# Antibody variants against the PLAT domain of Clostridium perfringens phospholipase C

This site on the PLAT domain of Clostridium perfringens phospholipase C posed a problem of mixed chemistry. Its strands and loops carried aromatic rings among acidic and basic side chains, so an antibody Fv had to cover nonpolar surface without leaving buried charges unpaired.

Target sequence: KELVAYISTSGEKDAGTDDYMYFGIKTKDGKTQEWEMDNPGNDFMTGSKDTYTFKLKDENLKIDDIQNMWIRKRKYTAFPDAYKPENIKIIANGKVVVDKDINEWISGNSTYNIK

Starting Fv: VH: EVQLVESGGGLVQPGGSLRLSCAASGFTFSDYEMNWVRQAPGKGLEWVGEIRKLTYGSTTHYAESVKGRFTISRDDSKNSLYLQMNSLKTEDTAVYYCARGVHDVVDGSVNDITFDPWGQGTTVTVSS VL: DIVMTQTPLSLSVTPGQPASISCKSSQSLVDDSGRTFLNWVLQKPGQSPQRLIYENSNRASGVPDRFSGSGSGTDFTLKISRVEAEDVGVYYCMQDWDTPTFGQGTKLEIK

The predicted pose of the binder on its target:
Amino acid sequence: KELVAYISTSGEKDAGTDDYMYFGIKTKDGKTQEWEMDNPGNDFMTGSKDTYTFKLKDENLKIDDIQNMWIRKRKYTAFPDAYKPENIKIIANGKVVVDKDINEWISGNSTYNIK
Amino acid sequence: EVQLVESGGGLVQPGGSLRLSCAASGFTFSDYEMNWVRQAPGKGLEWVGEIRKLTYGSTTHYAESVKGRFTISRDDSKNSLYLQMNSLKTEDTAVYYCARGVHDVVDGSVNDITFDPWGQGTTVTVSS
Amino acid sequence: DIVMTQTPLSLSVTPGQPASISCKSSQSLVDDSGRTFLNWVLQKPGQSPQRLIYENSNRASGVPDRFSGSGSGTDFTLKISRVEAEDVGVYYCMQDWDTPTFGQGTKLEIK
């Protein structure tokens, strides 16, 4: 069982980041999972569209059991490298379960809640 | 068993060069950021630098005290980390440790574990 | 760079008694979700450093439960509820908010 994320990065100057990016979920039982969003090549470039597939460990997990979703940014160096995502879509079982316009700056070590 | 073993330390004169190696085993080396940390005799720990995974272009980041003189590299096919030290100074005298860096845990926990494990260290002495 | 300041720098403790080590950072190590980028490392005599506590309060594998980490913001504490002879060594706090930096170390000795 898998979640698929489509993430677009704003075309605004310097919107991309070299910092680490993670996708996370919390289920109703209080357990959390995070995945590093890292494909071969450069991720999260200004104006890019990136796609990630997350394999759920619990094959019996129902989509309705997912209470929270977020993206998390972690600093690579001391140099400021803010990120401006444009939109995120989460696909579960072939259906869009989140479609959210973001269009705000995420700075430093921080978490942006999607749902 | 996860292991890191440093080698290549020795005695070198100021202005000289030395190359350290760190051999890794027991884990998928290419999945991890790797670090060098040093400890001058009778002193505390000082981070030297890091190198990221290939998927981040194996980019490097250094402490100001070594920038321009030290170069970190890795060879994932040999599970090996390297530290090339040039223009050595007496203040570079230290035990040099390699340490496994940032680690993601996929199975439902959030974990940015730094420096686990550490190697046993290799001694560099810079002296006239 | 983030400056990490430990107190005390040296500590002599009677076996069975508690010990407490303070670590202060020059800026907050806690992000907006409560994640804490503070770690404790132990270097026993003649040994390489080893991970002790990560993310402020989580014990590394094999670390006895008499060790605990706490604090928030810029102020952090490592506590040993009952010091044993095997606990001797130098304790370092370390931040990984960005460029890693260490405290000066606290040498723990048995009295």

All structures and effects on binding were computed predictions, and none was measured. Each mutant was compared with the baseline, the best design up to that point. Numbering is sequential along each chain and follows no antibody scheme. Binder residues are marked VH or VL, and unmarked residues belong to the target.

## 1. VH H103Q/V110I

VH H103Q/V110I, in CDR-H3, was predicted to leave binding about the same. VH Q103 hydrogen-bonded to Y22, where the histidine had lacked a stable partner. VH I110 extended the valine's contact with E34 to Y22, W35 and E36. The added contacts brought no clear benefit, and the start remained the baseline.

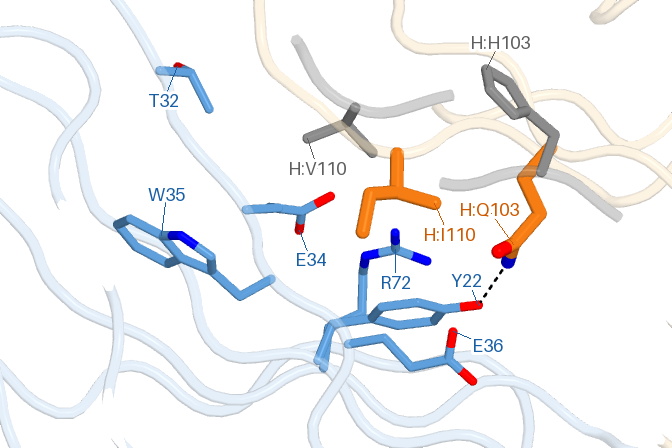
VH H103Q/V110I beside target Y22, E34, W35 and E36, with old side chains in gray, new ones in orange and target residues in blue. Dashes in these pictures mark polar contacts in a single prediction; the text goes by what most predictions agree on, which may be fewer bonds.

## 2. VH Y56R/V105I/V110I

The modelled interaction hardly changed with VH Y56R/V105I/V110I, which was not kept. In CDR-H2, VH R56 replaced the tyrosine's hydrogen bond to E36 with salt bridges to E36 and D38, while both isoleucines lay against E34. Losses elsewhere, including the salt bridge from VL R35 to E34, may have offset these gains.

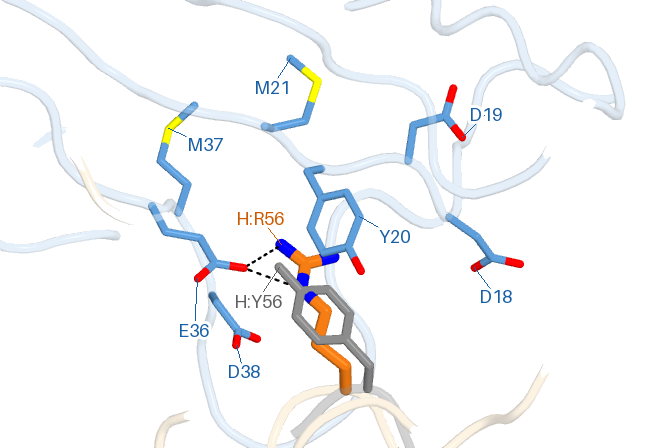
VH Y56R with target Y20, E36 and D38.

## 3. VH H103Q/V105E/S109L

VH H103Q/V105E/S109L was expected to bind about as well as the baseline and was set aside. All three positions had been largely idle. Now VH Q103 bonded to Y22, VH E105 paired with K57, and VH L109 covered T32, E34 and W70. These complementary contacts did not explain the lack of improvement.

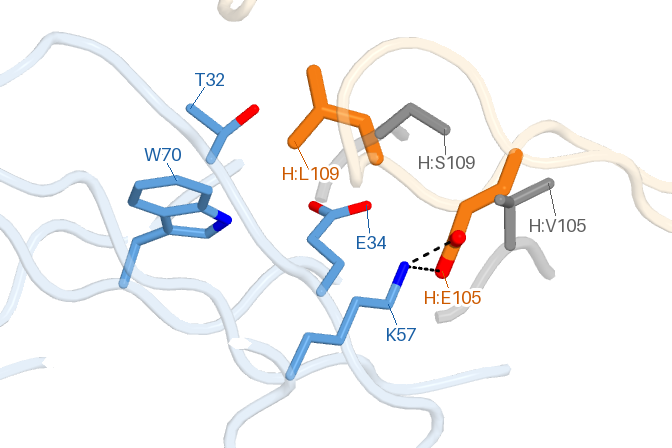
VH V105E/S109L near target T32, E34, K57 and W70.

## 4. VH E50F/G108S/V110H

VH E50F/G108S/V110H was predicted to impair binding and was dropped. VH F50 settled against Y76 and VH S108 made a main-chain hydrogen bond with E34, both closer contacts than before. However, VH H110 lost the valine's hold on E34. A polar ring may have suited that spot poorly, though its effect was not isolated.

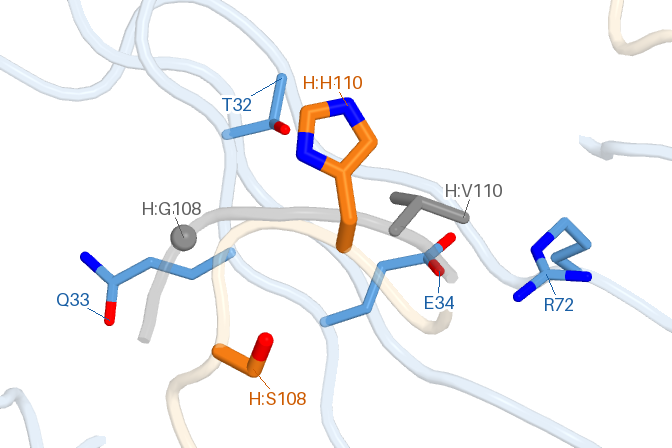
VH G108S/V110H alongside target T32, Q33, E34 and R72.

## 5. VH R52F and VL R35W

The mutant carrying VH R52F and VL R35W was expected to be a far weaker binder and was discarded. VH R52 had bonded to the D18 backbone and rested against Y20 and Y76, while VL R35 had paired with E34. Aromatic rings could not reproduce that polar chemistry, a plausible cause, but the mutant's placement was too uncertain to read new contacts.

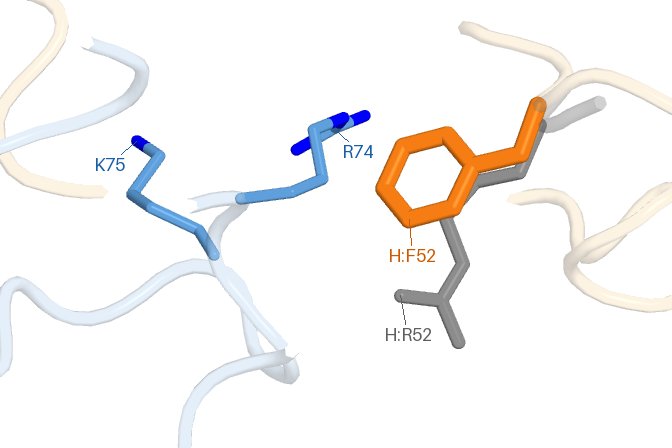
VH R52F near target R74 and K75, with the old binder superimposed on the new pose.

## 6. VH T55S/D112G and VL T99D

VH T55S/D112G with VL T99D was predicted to improve binding and became the baseline. VH S55 preserved the hydrogen bond to D38, and VL D99 stayed at the fringe near A78. VH G112 gave up salt bridges to R72 and R74, yet VH V110 gained a backbone hydrogen bond to E34. Glycine may have let CDR-H3 settle along the target strand, although no single mutation could be credited.

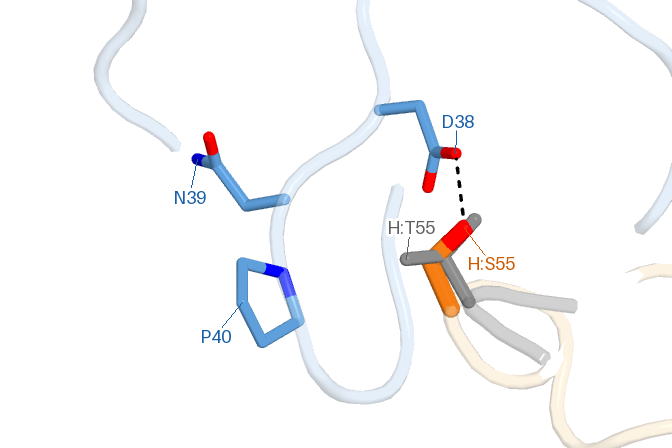
VH T55S next to target D38, N39 and P40.

## 7. VH V110I and VL D32N/F37Y

Adding VH V110I and VL D32N/F37Y was expected neither to help nor to hurt, so the baseline stood. The isoleucine reached beyond the valine to W35 and E36. In CDR-L1, VL N32 reproduced the aspartate's contacts with S110 and T111, and VL Y37 traded contact with R74 for a hydrogen bond to R72.

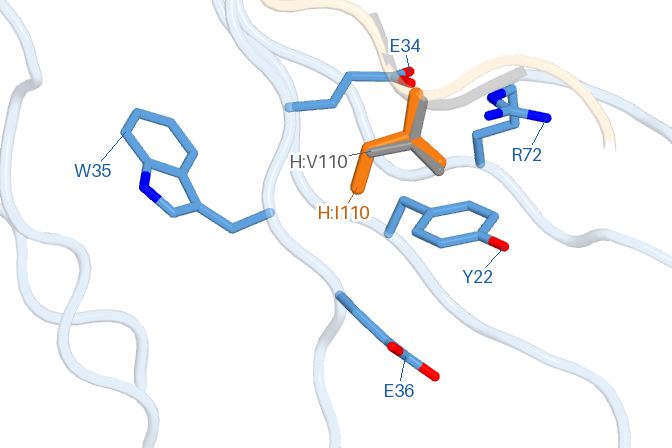
VH V110I among target Y22, E34, W35, E36 and R72.

## 8. VH V110I and VL D32N

VH V110I with VL D32N left predicted binding essentially level and was not retained. The isoleucine again reached W35, and VL N32 kept the bond to the T111 backbone. That bond apparently did not require a negative charge.

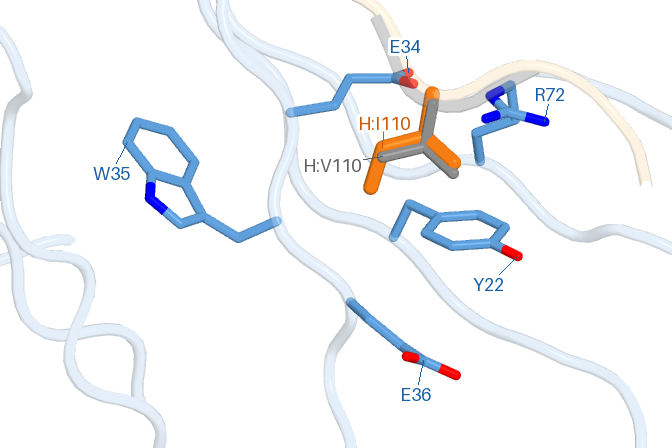
VH V110I with target Y22, E34 and W35.

## 9. VH K53R/V105E

VH K53R/V105E made little difference to the modelled interaction, and the baseline held. Arginine formed the same salt bridges to E36 and D38 as lysine, suggesting that either cation suited this acidic patch. VH E105, like the valine before it, found no lasting partner.

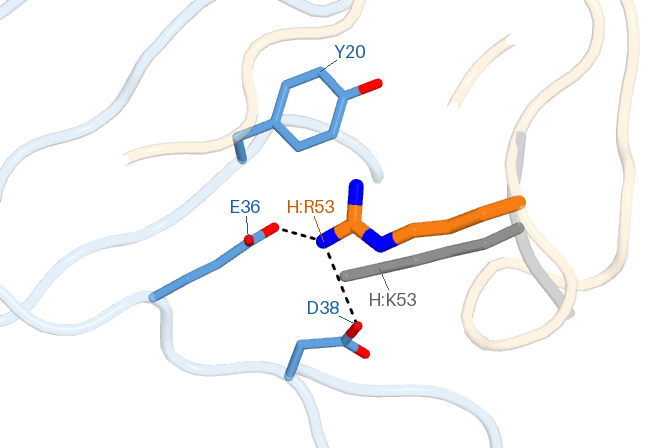
VH K53R beside target Y20, E36 and D38.

## 10. VH H103Q/V110I

On the current baseline, VH H103Q/V110I was predicted to improve binding slightly and was carried forward. Glutamine maintained a hydrogen bond to Y22 that the histidine by now also made. Isoleucine added contact with W35 while preserving backbone bonds to E34 and R72. The same pair had been neutral in mutant 1, so its small benefit seemed to depend on the mutations from mutant 6.

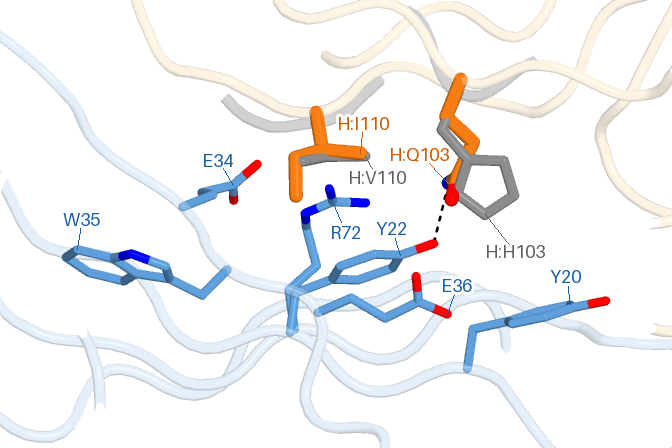
VH H103Q/V110I near target Y22, E34, W35 and R72.

## 11. VH R52L/Q103Y

The modelled interaction became much weaker with VH R52L/Q103Y, which was rejected. No reliable binding arrangement emerged. Leucine could not supply the arginine's hydrogen bond to D18, and tyrosine was bulkier than the glutamine that had met Y22. Either could have mattered, but the parallel with mutant 5 pointed toward VH R52.

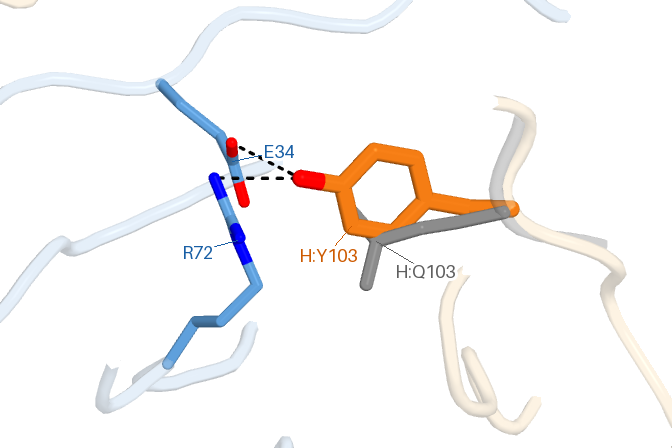
VH Q103Y near target E34 and R72, with the old binder overlaid on the new pose.

## 12. VH Y56N and VL D99E

VH Y56N with VL D99E was expected to hurt slightly and was not kept. VH N56 hydrogen-bonded to E36 and D38 but lost the ring's packing against them and Y20. VL E99 made closer contact with T77 and A78, while VL D96 lost its bonds to R74. The missing ring may have contributed to the small cost.

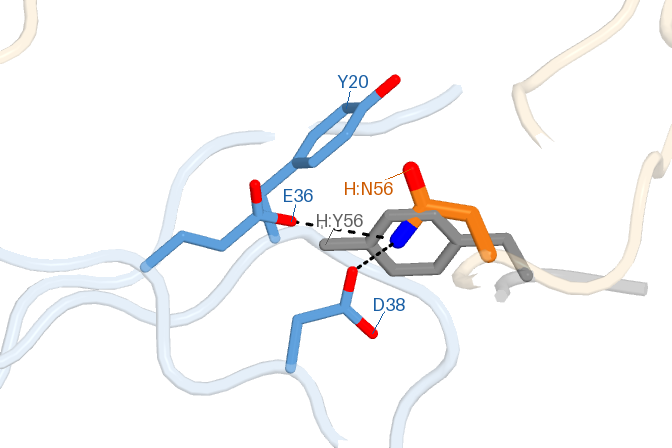
VH Y56N with target Y20, E36 and D38.

## 13. VL D96W/D98Y

Predicted binding stayed about the same with VL D96W/D98Y, leaving the baseline in place. In CDR-L3, VL W96 leaned on R74 in place of the aspartate's salt bridge, and VL Y98 added T77 to existing contacts with K75 and A78. Aromatic surface may have compensated for the lost charge pairing.

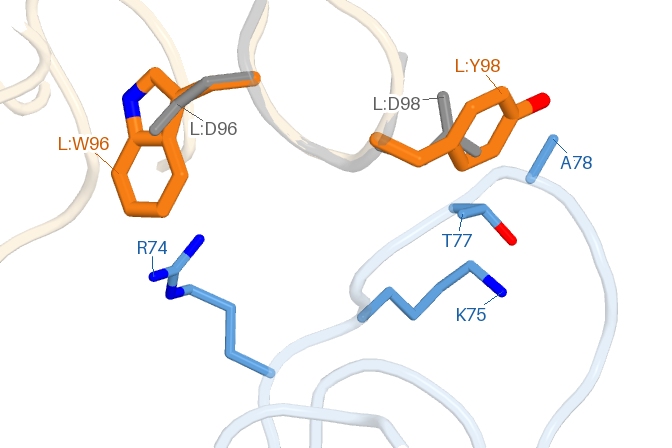
VL D96W/D98Y alongside target R74, K75, T77 and A78.

## 14. VL D32S/D96Y

VL D32S/D96Y was expected to be a weaker binder and was dropped. The shorter VL S32 only grazed S110 and T111, losing the bond to the latter's backbone. VL Y96 gave up R74 without the replacement contact that tryptophan had offered. Either uncompensated loss could have explained the decline.

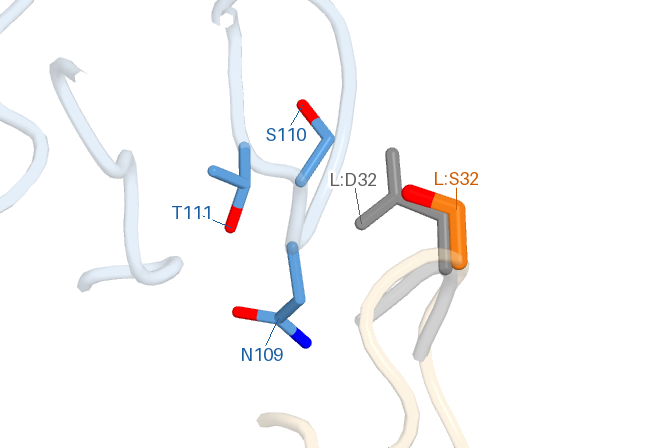
VL D32S next to target N109, S110 and T111.

## 15. VH Q103N/S109D

VH Q103N/S109D was predicted to impair binding slightly and was set aside. The shorter amide switched its hydrogen bond from Y22 to E36, and VH D109 formed a salt bridge to K57 that serine could not. Meanwhile VH I110 lost its packing with Y22 and W35 and its backbone bond to E34, which perhaps outweighed the new pairing.

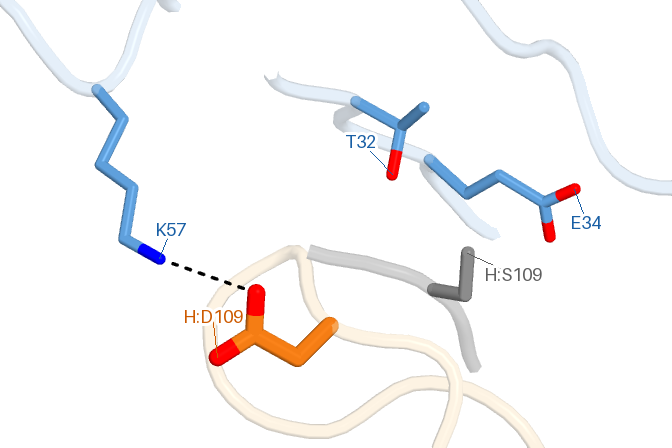
VH S109D near target T32, E34 and K57.

## 16. VH R52K/Q103N

With VH R52K/Q103N the modelled interaction got far weaker, and the baseline stood. Lysine stayed against Y20 and Y76 but bonded to Y20 instead of the D18 backbone. VH N103 lost the bond to Y22, and framework residue VH H61 left Y76 and T77. Since mutant 15 had carried VH Q103N at little cost, losing the arginine was the likelier cause, even with the charge preserved.

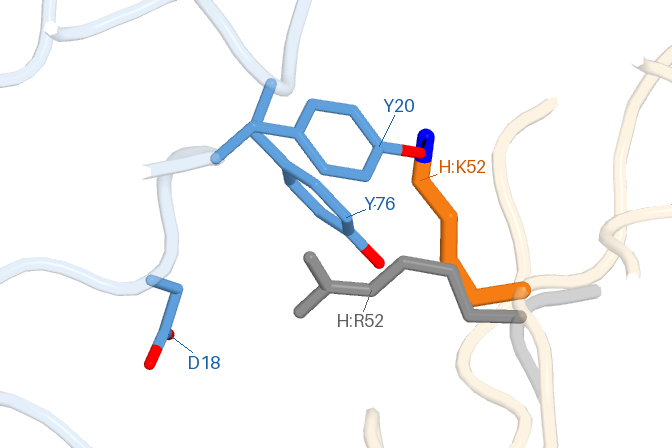
VH R52K among target D18, Y20 and Y76.

## 17. VH Y56R and VL D32N

VH Y56R with VL D32N was expected to bind much like the baseline and was not adopted. Arginine kept the tyrosine's contact with Y20 and formed salt bridges to E36 and D38, while VL N32 again mimicked aspartate. Unlike the asparagine of mutant 12, arginine seemed long enough to stand in for the ring.

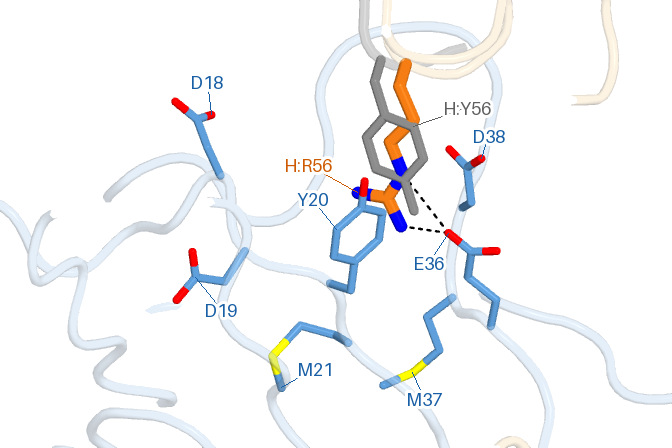
VH Y56R beside target Y20, E36 and D38.

## 18. VH S55H/I110W

VH S55H/I110W was predicted to impair binding severely and was discarded. VH H55 still bonded to D38, and VH W110 kept its backbone bonds but lost W35. Elsewhere, the links from VH E33 to Y20, VH R52 to D18 and VH K53 to E36 disappeared. One or both bulkier side chains may have displaced this polar network.

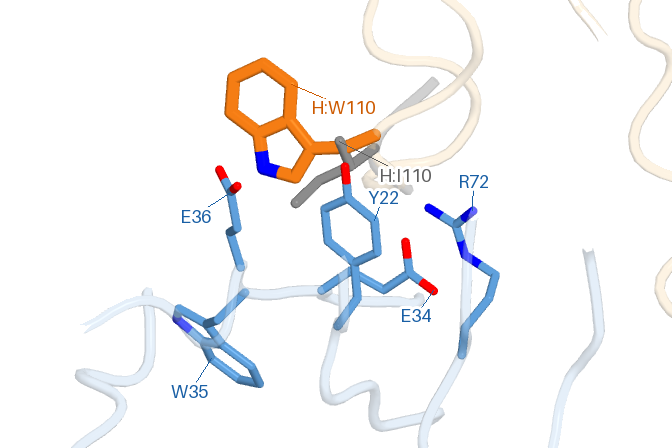
VH I110W with target Y22, E34, W35 and R72.

## 19. VH V105E/S109L

VH V105E/S109L was expected to help slightly and became the baseline. Both positions had only brushed the target. Now glutamate paired with K57 and leucine lay across T32, E34 and W70, matching charge to charge and nonpolar surface to a ring. The same contacts had brought no gain in mutant 3, again suggesting that the background mattered.

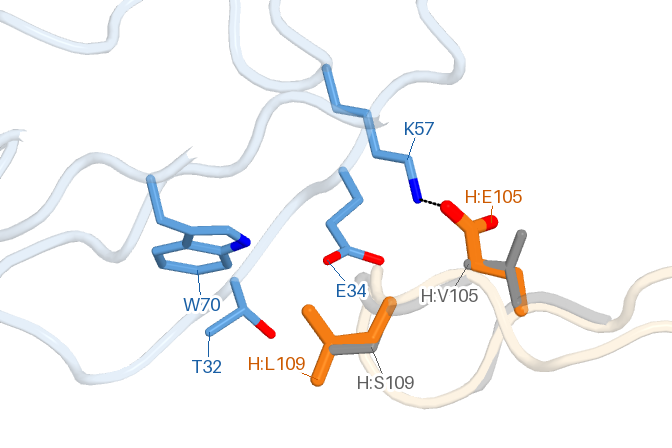
VH V105E/S109L alongside target T32, E34, K57 and W70.

## The best design and what the predictions favored

Mutant 19 was the best overall, carrying VH T55S/H103Q/V105E/S109L/V110I/D112G and VL T99D. It was expected to be a far stronger binder than the start, and its interface was modelled with confidence.

Final Fv: VH: EVQLVESGGGLVQPGGSLRLSCAASGFTFSDYEMNWVRQAPGKGLEWVGEIRKLSYGSTTHYAESVKGRFTISRDDSKNSLYLQMNSLKTEDTAVYYCARGVQDEVDGLINGITFDPWGQGTTVTVSS VL: DIVMTQTPLSLSVTPGQPASISCKSSQSLVDDSGRTFLNWVLQKPGQSPQRLIYENSNRASGVPDRFSGSGSGTDFTLKISRVEAEDVGVYYCMQDWDDPTFGQGTKLEIK

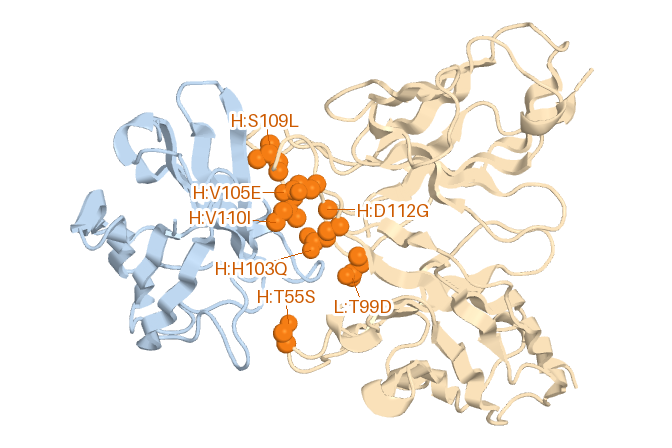
The final complex, with the target in pale blue, the binder in pale orange and side chains that differ from the start as orange spheres.

In CDR-H2, the predictions favored arginine at VH 52, lying against Y20 and Y76 and bonding to the D18 backbone. Every mutant replacing it fared far worse, though each carried another mutation. The acidic E36/D38 patch suited lysine or arginine at VH 53, a small hydroxyl side chain at VH 55, and tyrosine or arginine at VH 56.

In CDR-H3, they favored backbone bonding along the E34 strand, with a branched aliphatic residue at VH 110. Glutamine at VH 103, glutamate at VH 105, leucine at VH 109 and isoleucine at VH 110 gave small gains in pairs, and only on the background that included VH G112.

The light chain accepted aspartate or asparagine at VL 32 against T111, and aspartate or tryptophan at VL 96 near R74. Combinations to avoid were those replacing VH R52, placing histidine or tryptophan at VH 110, shortening VH 56 or VH 103 to asparagine, or removing light-chain contacts without replacement. Extra salt bridges alone were an unreliable guide to stronger predicted binding.